The target is a Cyanovirin-N domain-containing protein from Pleosporaceae, possibly a single domain of it.

Target sequence: MHLPTPISTLLLLATSTLAYDSISFTTWNCTDCSPVPGTFCSVNTRSQLPPNLCIPMWNGSTYIRTFDATIPSCQVNLYLEDDCTGAAEVHRENGGRCETKGPTNSFQITC

Starting antibody Fv, numbered sequentially along each chain: VH: EVQLQQSGPELEKPGASVKISCKASGYTFTSYAMNWVKQSNGKSLEWIGNIIVRSNYVSYNQKFKGRATLTVDKSSSTAYMQLKSLTSEDSAVYYCARLDFYIDALDYWGQGTTLTVSS VL: DIQMTQSPASLSASVGETVTITCRASKNIYNDLAWYQQKQGKSPQLLVYNAYRLSEGVPSRFSGSGSGTQFSLKINSLQPEDFGSYYCQHNDLFSSTFGGGTKLEIK

Predicted starting complex, target first:
Amino acid sequence: MHLPTPISTLLLLATSTLAYDSISFTTWNCTDCSPVPGTFCSVNTRSQLPPNLCIPMWNGSTYIRTFDATIPSCQVNLYLEDDCTGAAEVHRENGGRCETKGPTNSFQITC
Amino acid sequence: EVQLQQSGPELEKPGASVKISCKASGYTFTSYAMNWVKQSNGKSLEWIGNIIVRSNYVSYNQKFKGRATLTVDKSSSTAYMQLKSLTSEDSAVYYCARLDFYIDALDYWGQGTTLTVSS
Amino acid sequence: DIQMTQSPASLSASVGETVTITCRASKNIYNDLAWYQQKQGKSPQLLVYNAYRLSEGVPSRFSGSGSGTQFSLKINSLQPEDFGSYYCQHNDLFSSTFGGGTKLEIK
């Protein structure tokens, strides 16, 4: 009898799509990720993120929520420069708790 | 003034390939992404793919992966979409459209390129 | 992948009426949604981004609303130039989905 239980586990390890969905985040321009009644926040969603790819972003947001790290060592690295150089502001998955973020013009996922 | 100028209409036979160009002007080409969109019968819009110009990183709609190729020439501020193994179902209008990373929307569109594939 | 379900597929209305077009996302996309208008024979044009923000030059009779999975585009006091097709879209950089479109026709 060939491995009835491990087959499901092995299939989870084999998908390249899981590598791209290892961490996701949202960025917000409203305080504490909480819209004031009668107003709307601007929210950008970022998911299916490949690691080690420098991606432009804008410093119009001041809050971030980080979600869904399938690989616990993954992190979101935010940079003031638009080419992912300089010191990174690091955000790790925390169940989507709203955190402040500094000015940023690029990001990169590392795992 | 931002402009996206696409190459002219194409008439092709089944099995051929086509390469459509999109020349960008009026903005910093490498600060944006370029998207390609298919419109069939003047109705539905179907996303083909996205190229992040600075990095040349491409993501494709699975329907087009293996047949579509997105590239850019940074020196001429021109994006390209090549579609191979054409069938009559590829007859459509094809648009390039600039993605603004801040607003997550396609803020400027080319005029469209009509592709006709007939046997 | 996210599916976008847009309704109605077609709509007939008279100048001066108010119409509403809806779009539903298969997952929570917060307010990260855009609306486009396409007039006959023309390229699409951005109307609304972030669910409710009007693109530059768009008349105030257009308004977008919604968050999460349910979204609406409302056009107050229709004008002759508003007839055409409307599309919603969600984009997360690496995947994009359009709604099926709504053709708005003069009654």
């Amino acid at each position: 009898m060939h491995l009835p239980t491990p087959i499901s586990t092995l299939l989870l390890l084999a998908t390249s799509t899981l590598a791209y969905d290892s961490i996701s985040f949202t960025t917000w321009n409203c305080t504490d990720c909480s819209p004031v009644p009668g107003t709307f926040c601007s929210v950008n969603t970022r998911s299916q993120l490949p690691p080690n790819l420098c991606i432009p972003m804008w410093n119009g947001s001041t809050y971030i929520r980080t979600f869904d790290a399938t690989i616990p060592s993954c992190q979101v690295n935010l940079y003031l420069e638009d080419d992912c150089t300089g010191a990174a502001e690091v955000h790790r998955e925390n169940g989507g708790r709203c955190e402040t973020k500094g000015p940023t013009n690029s990001f990169q996922i590392t795992c | 003034e931002v402009q996206l100028q696409q190459s002219g209409p194409e008439l092709e036979k089944p099995g051929a390939s086509v390469k459509i160009s999109c020349k960008a002007s009026g903005y910093t080409f490498t600060s944006y992404a370029m998207n390609w969109v298919k419109q069939s019968n003047g109705k539905s819009l179907e996303w083909i793919g996205n190229i992040i110009v600075r990095s040349n990183y491409v993501s494709y709609n699975q329907k087009f992966k293996g047949r579509a190729t997105l590239t850019v020439d940074k020196s001429s501020s021109t994006a390209y979409m090549q579609l191979k193994s054409l069938t009559s179902e590829d007859s459509a209008v094809y648009y390039c459209a600039r993605l603004d990373f801040y607003i997550d929307a396609l803020d400027y569109w080319g005029q469209g390129t009509t592709l006709t594939v007939s046997s | 992948d996210i599916q976008m379900t847009q309704s109605p597929a077609s709509l007939s209305a008279s100048v001066g009426e108010t119409v509403t077009i809806t779009c539903r996302a298969s997952k929570n996309i917060y307010n990260d949604l855009a609306w486009y208008q396409q007039k006959q024979g023309k390229s699409p044009q951005l109307l609304v981004y972030n669910a409710y923000r009007l693109s530059e030059g768009v008349p105030s009779r257009f308004s977008g609303s919604g968050s999460g999975t349910q979204f609406s585009l409302k056009i107050n006091s229709l004008q002759p130039e508003d007839f055409g097709s409307y599309y919603c879209q969600h984009n997360d950089l690496f995947s994009s989905t359009f709604g099926g479109g709504t053709k708005l026709e003069i009654k």

All structures and outcomes here are computed by a model, and none has been measured.

## Variant 1: CDR-H3 and CDR-L2

What do heavy-chain I103L and light-chain Y52H do together?

Prediction: The pair is helpful and becomes the running best. Heavy-chain I103 only grazes target N44, and leucine makes no lasting contact. Light-chain H52 still rests against target F40 but lacks the tyrosine's hydrogen bond to that residue's backbone and its contact with target C41. These losses do not explain the gain.

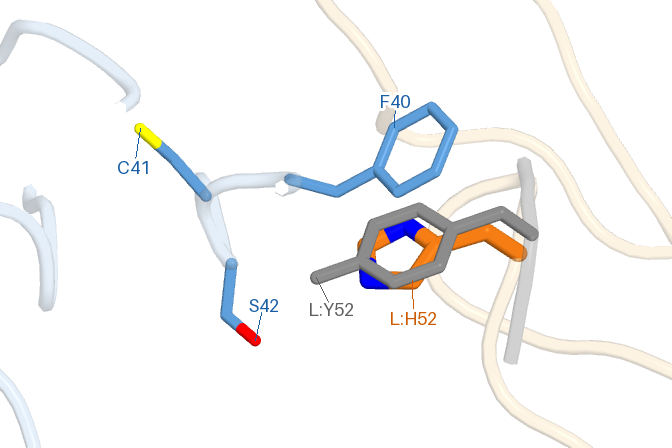
Light-chain Y52H near target F40, C41 and S42, with the old side chain gray, the new one orange and target residues blue. Only one of the repeated predictions is pictured each time, with dashes for its possible hydrogen bonds; some don't hold up in repeat predictions, and the text doesn't count them.

## Variant 2: Leucine in CDR-H1

Does heavy-chain S31L change anything?

Prediction: It is harmless, and the running best stays. The serine has no regular partner, whereas leucine reaches target D82, and heavy-chain Y102 picks up target G60. A hydrocarbon side chain probably gains little from lying beside a carboxylate.

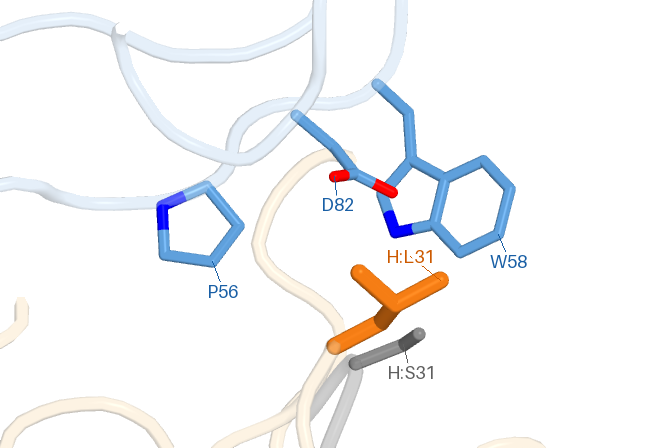
Heavy-chain S31L with target P56, W58 and D82.

## Variant 3: Two changes in charge

How does heavy-chain Y57R/D104S fare?

Prediction: It scores far below the running best and is dropped. Heavy-chain Y57, in CDR-H2, lies against target P50 and L53, while D104, in CDR-H3, hydrogen-bonds to target N44 and forms a salt bridge with target R46. The mutant cannot be docked reliably. Either the lost ring or the lost negative charge could be responsible.

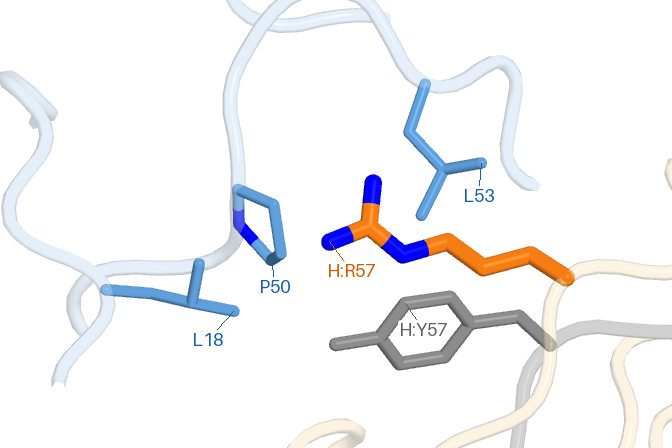
Heavy-chain Y57R with target L18, P50 and L53.

## Variant 4: Arginine in CDR-L3

What happens with light-chain F94R?

Prediction: The mutation is helpful and joins the running best. Phenylalanine covers target L49, P50 and L53, whereas arginine lies along target Q48. Light-chain D32, H90 and D92 gain packing against target T45, while heavy-chain F101 leaves target I55. A flexible, polar side chain may let the light chain settle closer around target T45, offsetting the lost hydrophobic contact.

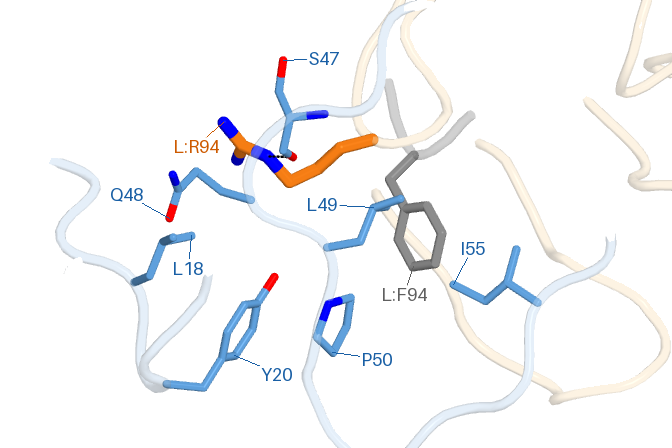
Light-chain F94R with target Q48, L49, P50 and their neighbours.

## Variant 5: Arginine in CDR-H2

How about the same residue in the heavy chain, as I52R?

Prediction: This is very harmful and is not kept. The isoleucine meets target I55, one branched hydrocarbon against another. With arginine, the antibody's placement becomes uncertain, plausibly because a long, charged side chain fits poorly against this nonpolar spot.

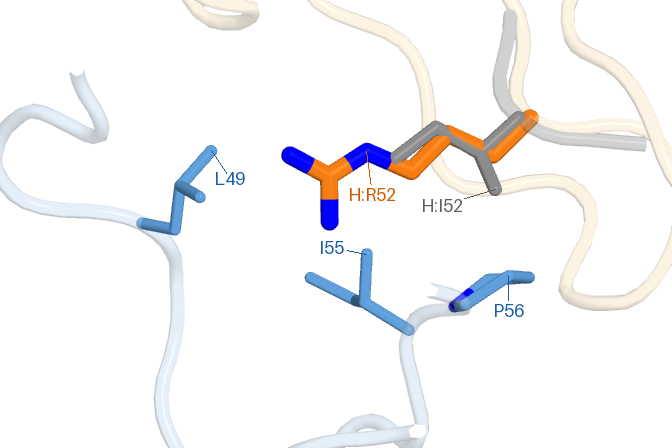
Heavy-chain I52R, laid onto the earlier design's pose, with target L49, I55 and P56.

## Variant 6: Histidine in CDR-L1

What follows from light-chain Y30H?

Prediction: It scores level with the running best, which is retained. Tyrosine spans target T26, W28, V43 and T45, while the smaller histidine ring keeps W28 and V43. The extra reach seems dispensable in this pose.

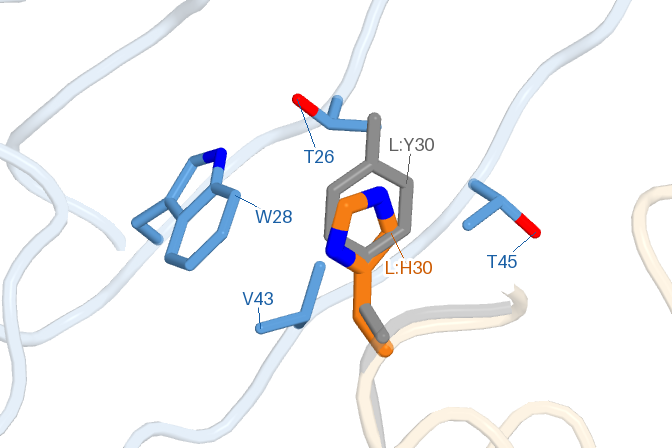
Light-chain Y30H with target T26, W28, V43 and T45.

## Variant 7: Two heavy-chain rings

What comes of heavy-chain Y57R/F101Y?

Prediction: The pair falls far below the running best and is discarded. Heavy-chain Y57 now covers target L49, P50 and L53. Heavy-chain F101, in CDR-H3, touches target P56 and hydrogen-bonds through its backbone to target R46. The mutant has no dependable binding geometry. Suspicion falls on Y57R, shared with variant 3, though it has not been isolated.

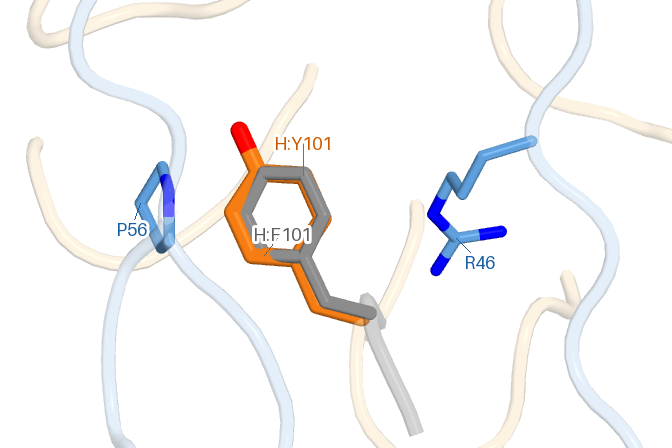
Heavy-chain F101Y, laid onto the earlier design's pose, with target R46 and P56.

## Variant 8: Serine in CDR-H2

Where does heavy-chain R54S leave the design?

Prediction: The mutation is harmless, and the running best is unchanged. Arginine forms a salt bridge with target D82 and a hydrogen bond to its backbone, while serine only brushes target C54 and P56. Water competes for charged groups, which may be why this ion pair is worth so little.

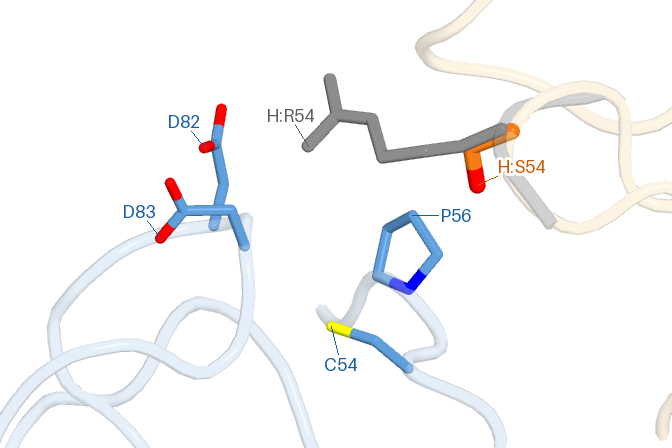
Heavy-chain R54S with target C54, P56, D82 and D83.

## Variant 9: Heavy-chain position 57

What does heavy-chain Y57R do alone?

Prediction: It is strongly harmful and is left out. Arginine still reaches target P50 and L53 but loses L49. Heavy-chain R54 also gives up its hydrogen bond to the target D82 backbone, and light-chain Y30 leaves target T45. This nonpolar patch appears to prefer a ring to a charge. Y57R could thus account for variants 3 and 7, leaving heavy-chain D104S and F101Y unjudged.

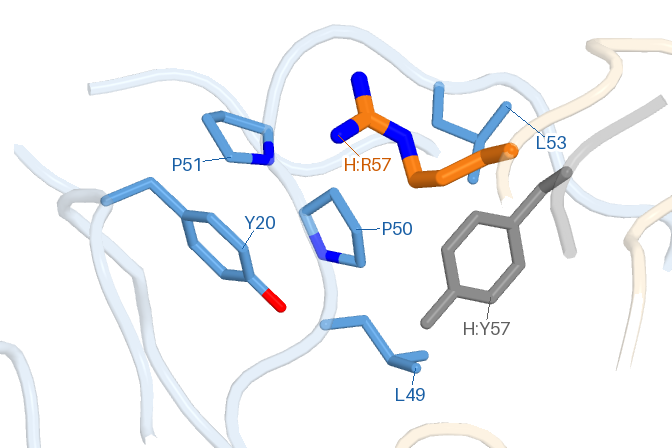
Heavy-chain Y57R with target L49, P50, L53 and their neighbours.

## Variant 10: CDR-L1 and CDR-L2

What is the effect of light-chain D32E/R53S?

Prediction: It scores above the running best and replaces it. Light-chain D32 hydrogen-bonds to the side chain and backbone of target T45. Glutamate, longer by a methylene, stays against T45 but makes those bonds with target S47. Light-chain S53 lacks the arginine's hydrogen bond to target S42.

The antibody also repositions. Heavy-chain F101 gains target I55 and M57, heavy-chain I52 moves from target I55 to L53, and heavy-chain Y102 loses its hydrogen bonds to target S42 and N44. The new fit may explain the gain, but neither mutation can take sole credit.

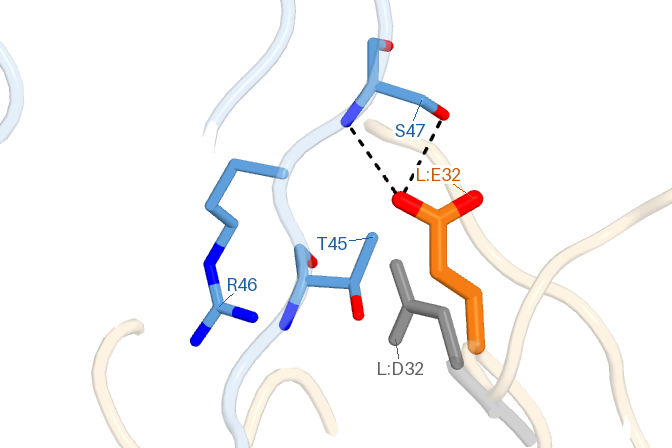
Light-chain D32E with target T45, R46 and S47, the old binder laid onto the new pose.

## Variant 11: Alanine and isoleucine

What should we expect of heavy-chain Y57A/F101I?

Prediction: The combination is very harmful and is not carried forward. Alanine hardly reaches target L53, the tyrosine's partner. Heavy-chain I101 keeps the backbone hydrogen bond to target R46 and the contact with I55, but loses P56 and M57. Heavy-chain Y32 gains target W58, apparently too little to offset the lost hydrophobic coverage.

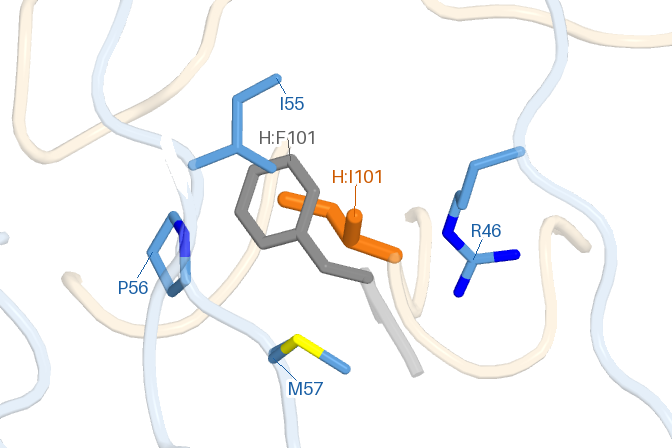
Heavy-chain F101I with target R46, I55, P56 and M57.

## Variant 12: CDR-H3 and CDR-L1

How do heavy-chain D104E and light-chain N31Y fare together?

Prediction: They score below the running best, which stands. Glutamate preserves the packing and salt bridge with target R46. Light-chain N31 hydrogen-bonds to target T45 and the V43 backbone, whereas tyrosine merely leans on V43. Heavy-chain R54 adds a contact with target P56. The lost hydrogen bonds are the likelier cause, though the longer acid may contribute.

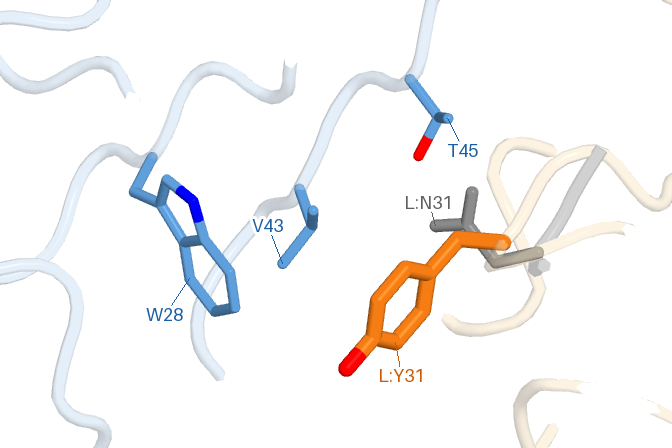
Light-chain N31Y with target W28, V43 and T45.

## Variant 13: Phenylalanine in CDR-L1

What does removing a hydroxyl with light-chain Y30F do?

Prediction: It is harmless but brings no gain, so tyrosine stays. In the current pose, either ring sits against target T45, S47 and F67, and only the hydrogen bond to target D68 disappears. As with histidine earlier, a different ring seems sufficient.

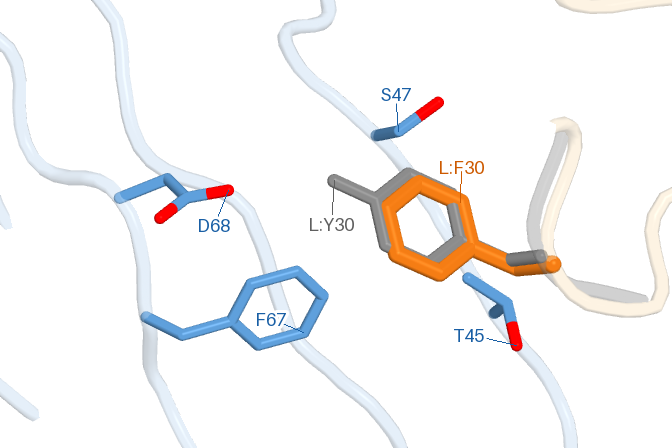
Light-chain Y30F with target T45, S47, F67 and D68.

## Variant 14: CDR-H3 and CDR-L3

What results from heavy-chain F101G with light-chain R94F?

Prediction: The variant lands far below the running best and is set aside. Glycine keeps the backbone hydrogen bond to target R46 but abandons I55, P56 and M57. Light-chain R94, by now against target Y20 and P50, gives way to a ring against L49 and P50. The antibody moves, and heavy-chain Y102 loses its contacts with target N44 and R46, although heavy-chain D104 regains a hydrogen bond to target N44. Both mutations may cost something, as one strips away packing and the other undoes variant 4.

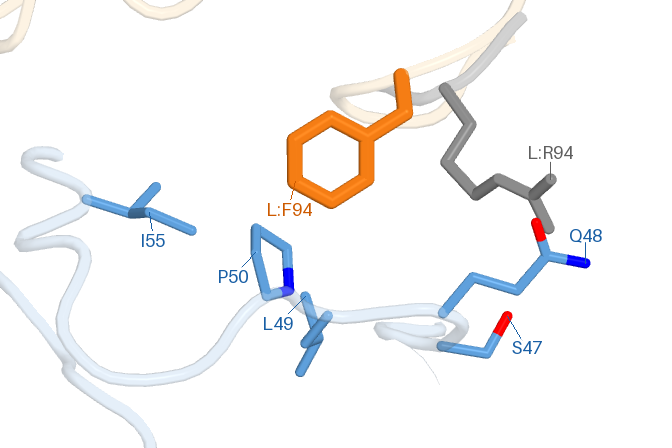
Light-chain R94F with target S47, Q48, L49, P50 and I55, the old binder laid onto the new pose.

## Variant 15: Two tyrosines

How does the design respond to heavy-chain L103Y with light-chain N50Y?

Prediction: The pair is harmful, so the running best remains. Neither residue at heavy-chain 103 holds a contact with the target. Light-chain N50, in CDR-L2, hydrogen-bonds to target N44 and the V43 backbone, while tyrosine simply rests on N44 and T45. Heavy-chain Y102 also loses its backbone hydrogen bond to target R46. As in variant 12, a small amide seems better matched to this strand, though the mutations are not separated.

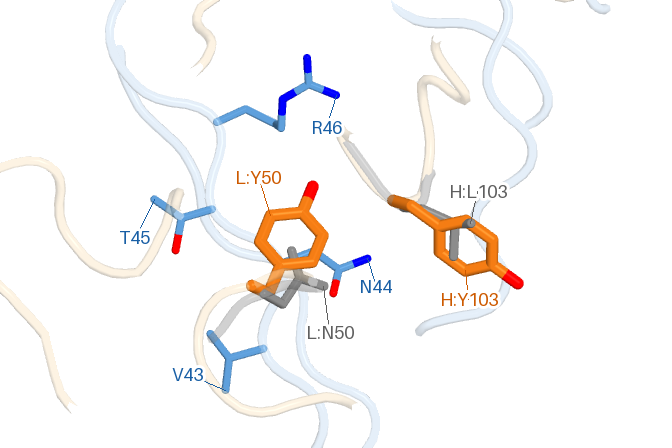
Light-chain N50Y and heavy-chain L103Y with target V43, N44, T45 and R46.

## Variant 16: Leucine and tryptophan

What about heavy-chain Y57L with light-chain R94W?

Prediction: This scores far below the running best and is not adopted. Leucine still touches target L53, and tryptophan keeps target P50 but loses Y20. Heavy-chain Y102 gains a backbone hydrogen bond to target N44, and light-chain H52 gains target F40. Such modest changes do not explain so large a drop.

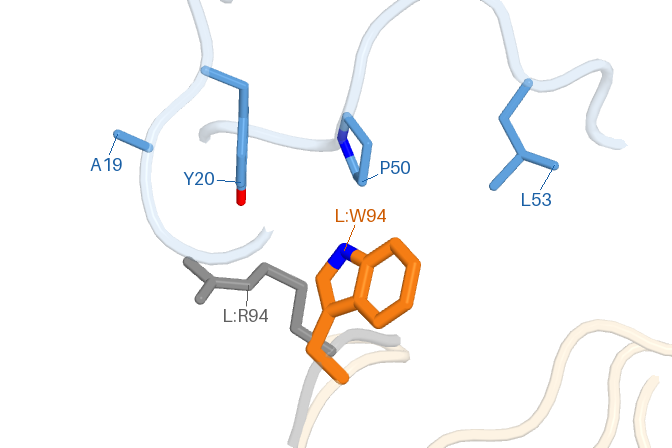
Light-chain R94W with target A19, Y20, P50 and L53.

## What the predictions favor

The overall best is variant 10, carrying heavy-chain I103L and light-chain D32E/Y52H/R53S/F94R. It scores far above the start, with a confidently modelled interface.

Final sequence: VH: EVQLQQSGPELEKPGASVKISCKASGYTFTSYAMNWVKQSNGKSLEWIGNIIVRSNYVSYNQKFKGRATLTVDKSSSTAYMQLKSLTSEDSAVYYCARLDFYLDALDYWGQGTTLTVSS VL: DIQMTQSPASLSASVGETVTITCRASKNIYNELAWYQQKQGKSPQLLVYNAHSLSEGVPSRFSGSGSGTQFSLKINSLQPEDFGSYYCQHNDLRSSTFGGGTKLEIK

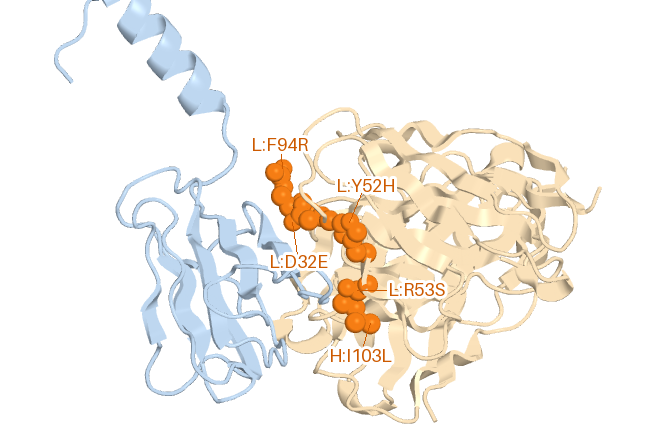
The final complex, with the target pale blue, the binder pale orange and side chains that differ from the start as orange spheres.

Along the target stretch from V43 to S47, the predictions favor polar partners: asparagines at light-chain 31 and 50, glutamate at light-chain 32 reaching target S47, and an acid at heavy-chain 104 facing target R46. The backbones of heavy-chain F101 and Y102 also hydrogen-bond to R46.

The target's nonpolar surface appears to want heavy-chain I52 and Y57 against L53, and heavy-chain F101 across I55, P56 and M57, with light-chain L93 against target L49. At light-chain 94, beside target Y20 and P50, arginine is favored over aromatic rings. Light-chain 30 tolerates other rings, and the heavy-chain R54 salt bridge looks optional, at least in the earlier pose.

The clearest thing to avoid is arginine at heavy-chain 52 or 57. On the weaker evidence of paired mutations, the predictions also disfavor shrinking heavy-chain Y57 or F101 and replacing light-chain N31 or N50 with tyrosine.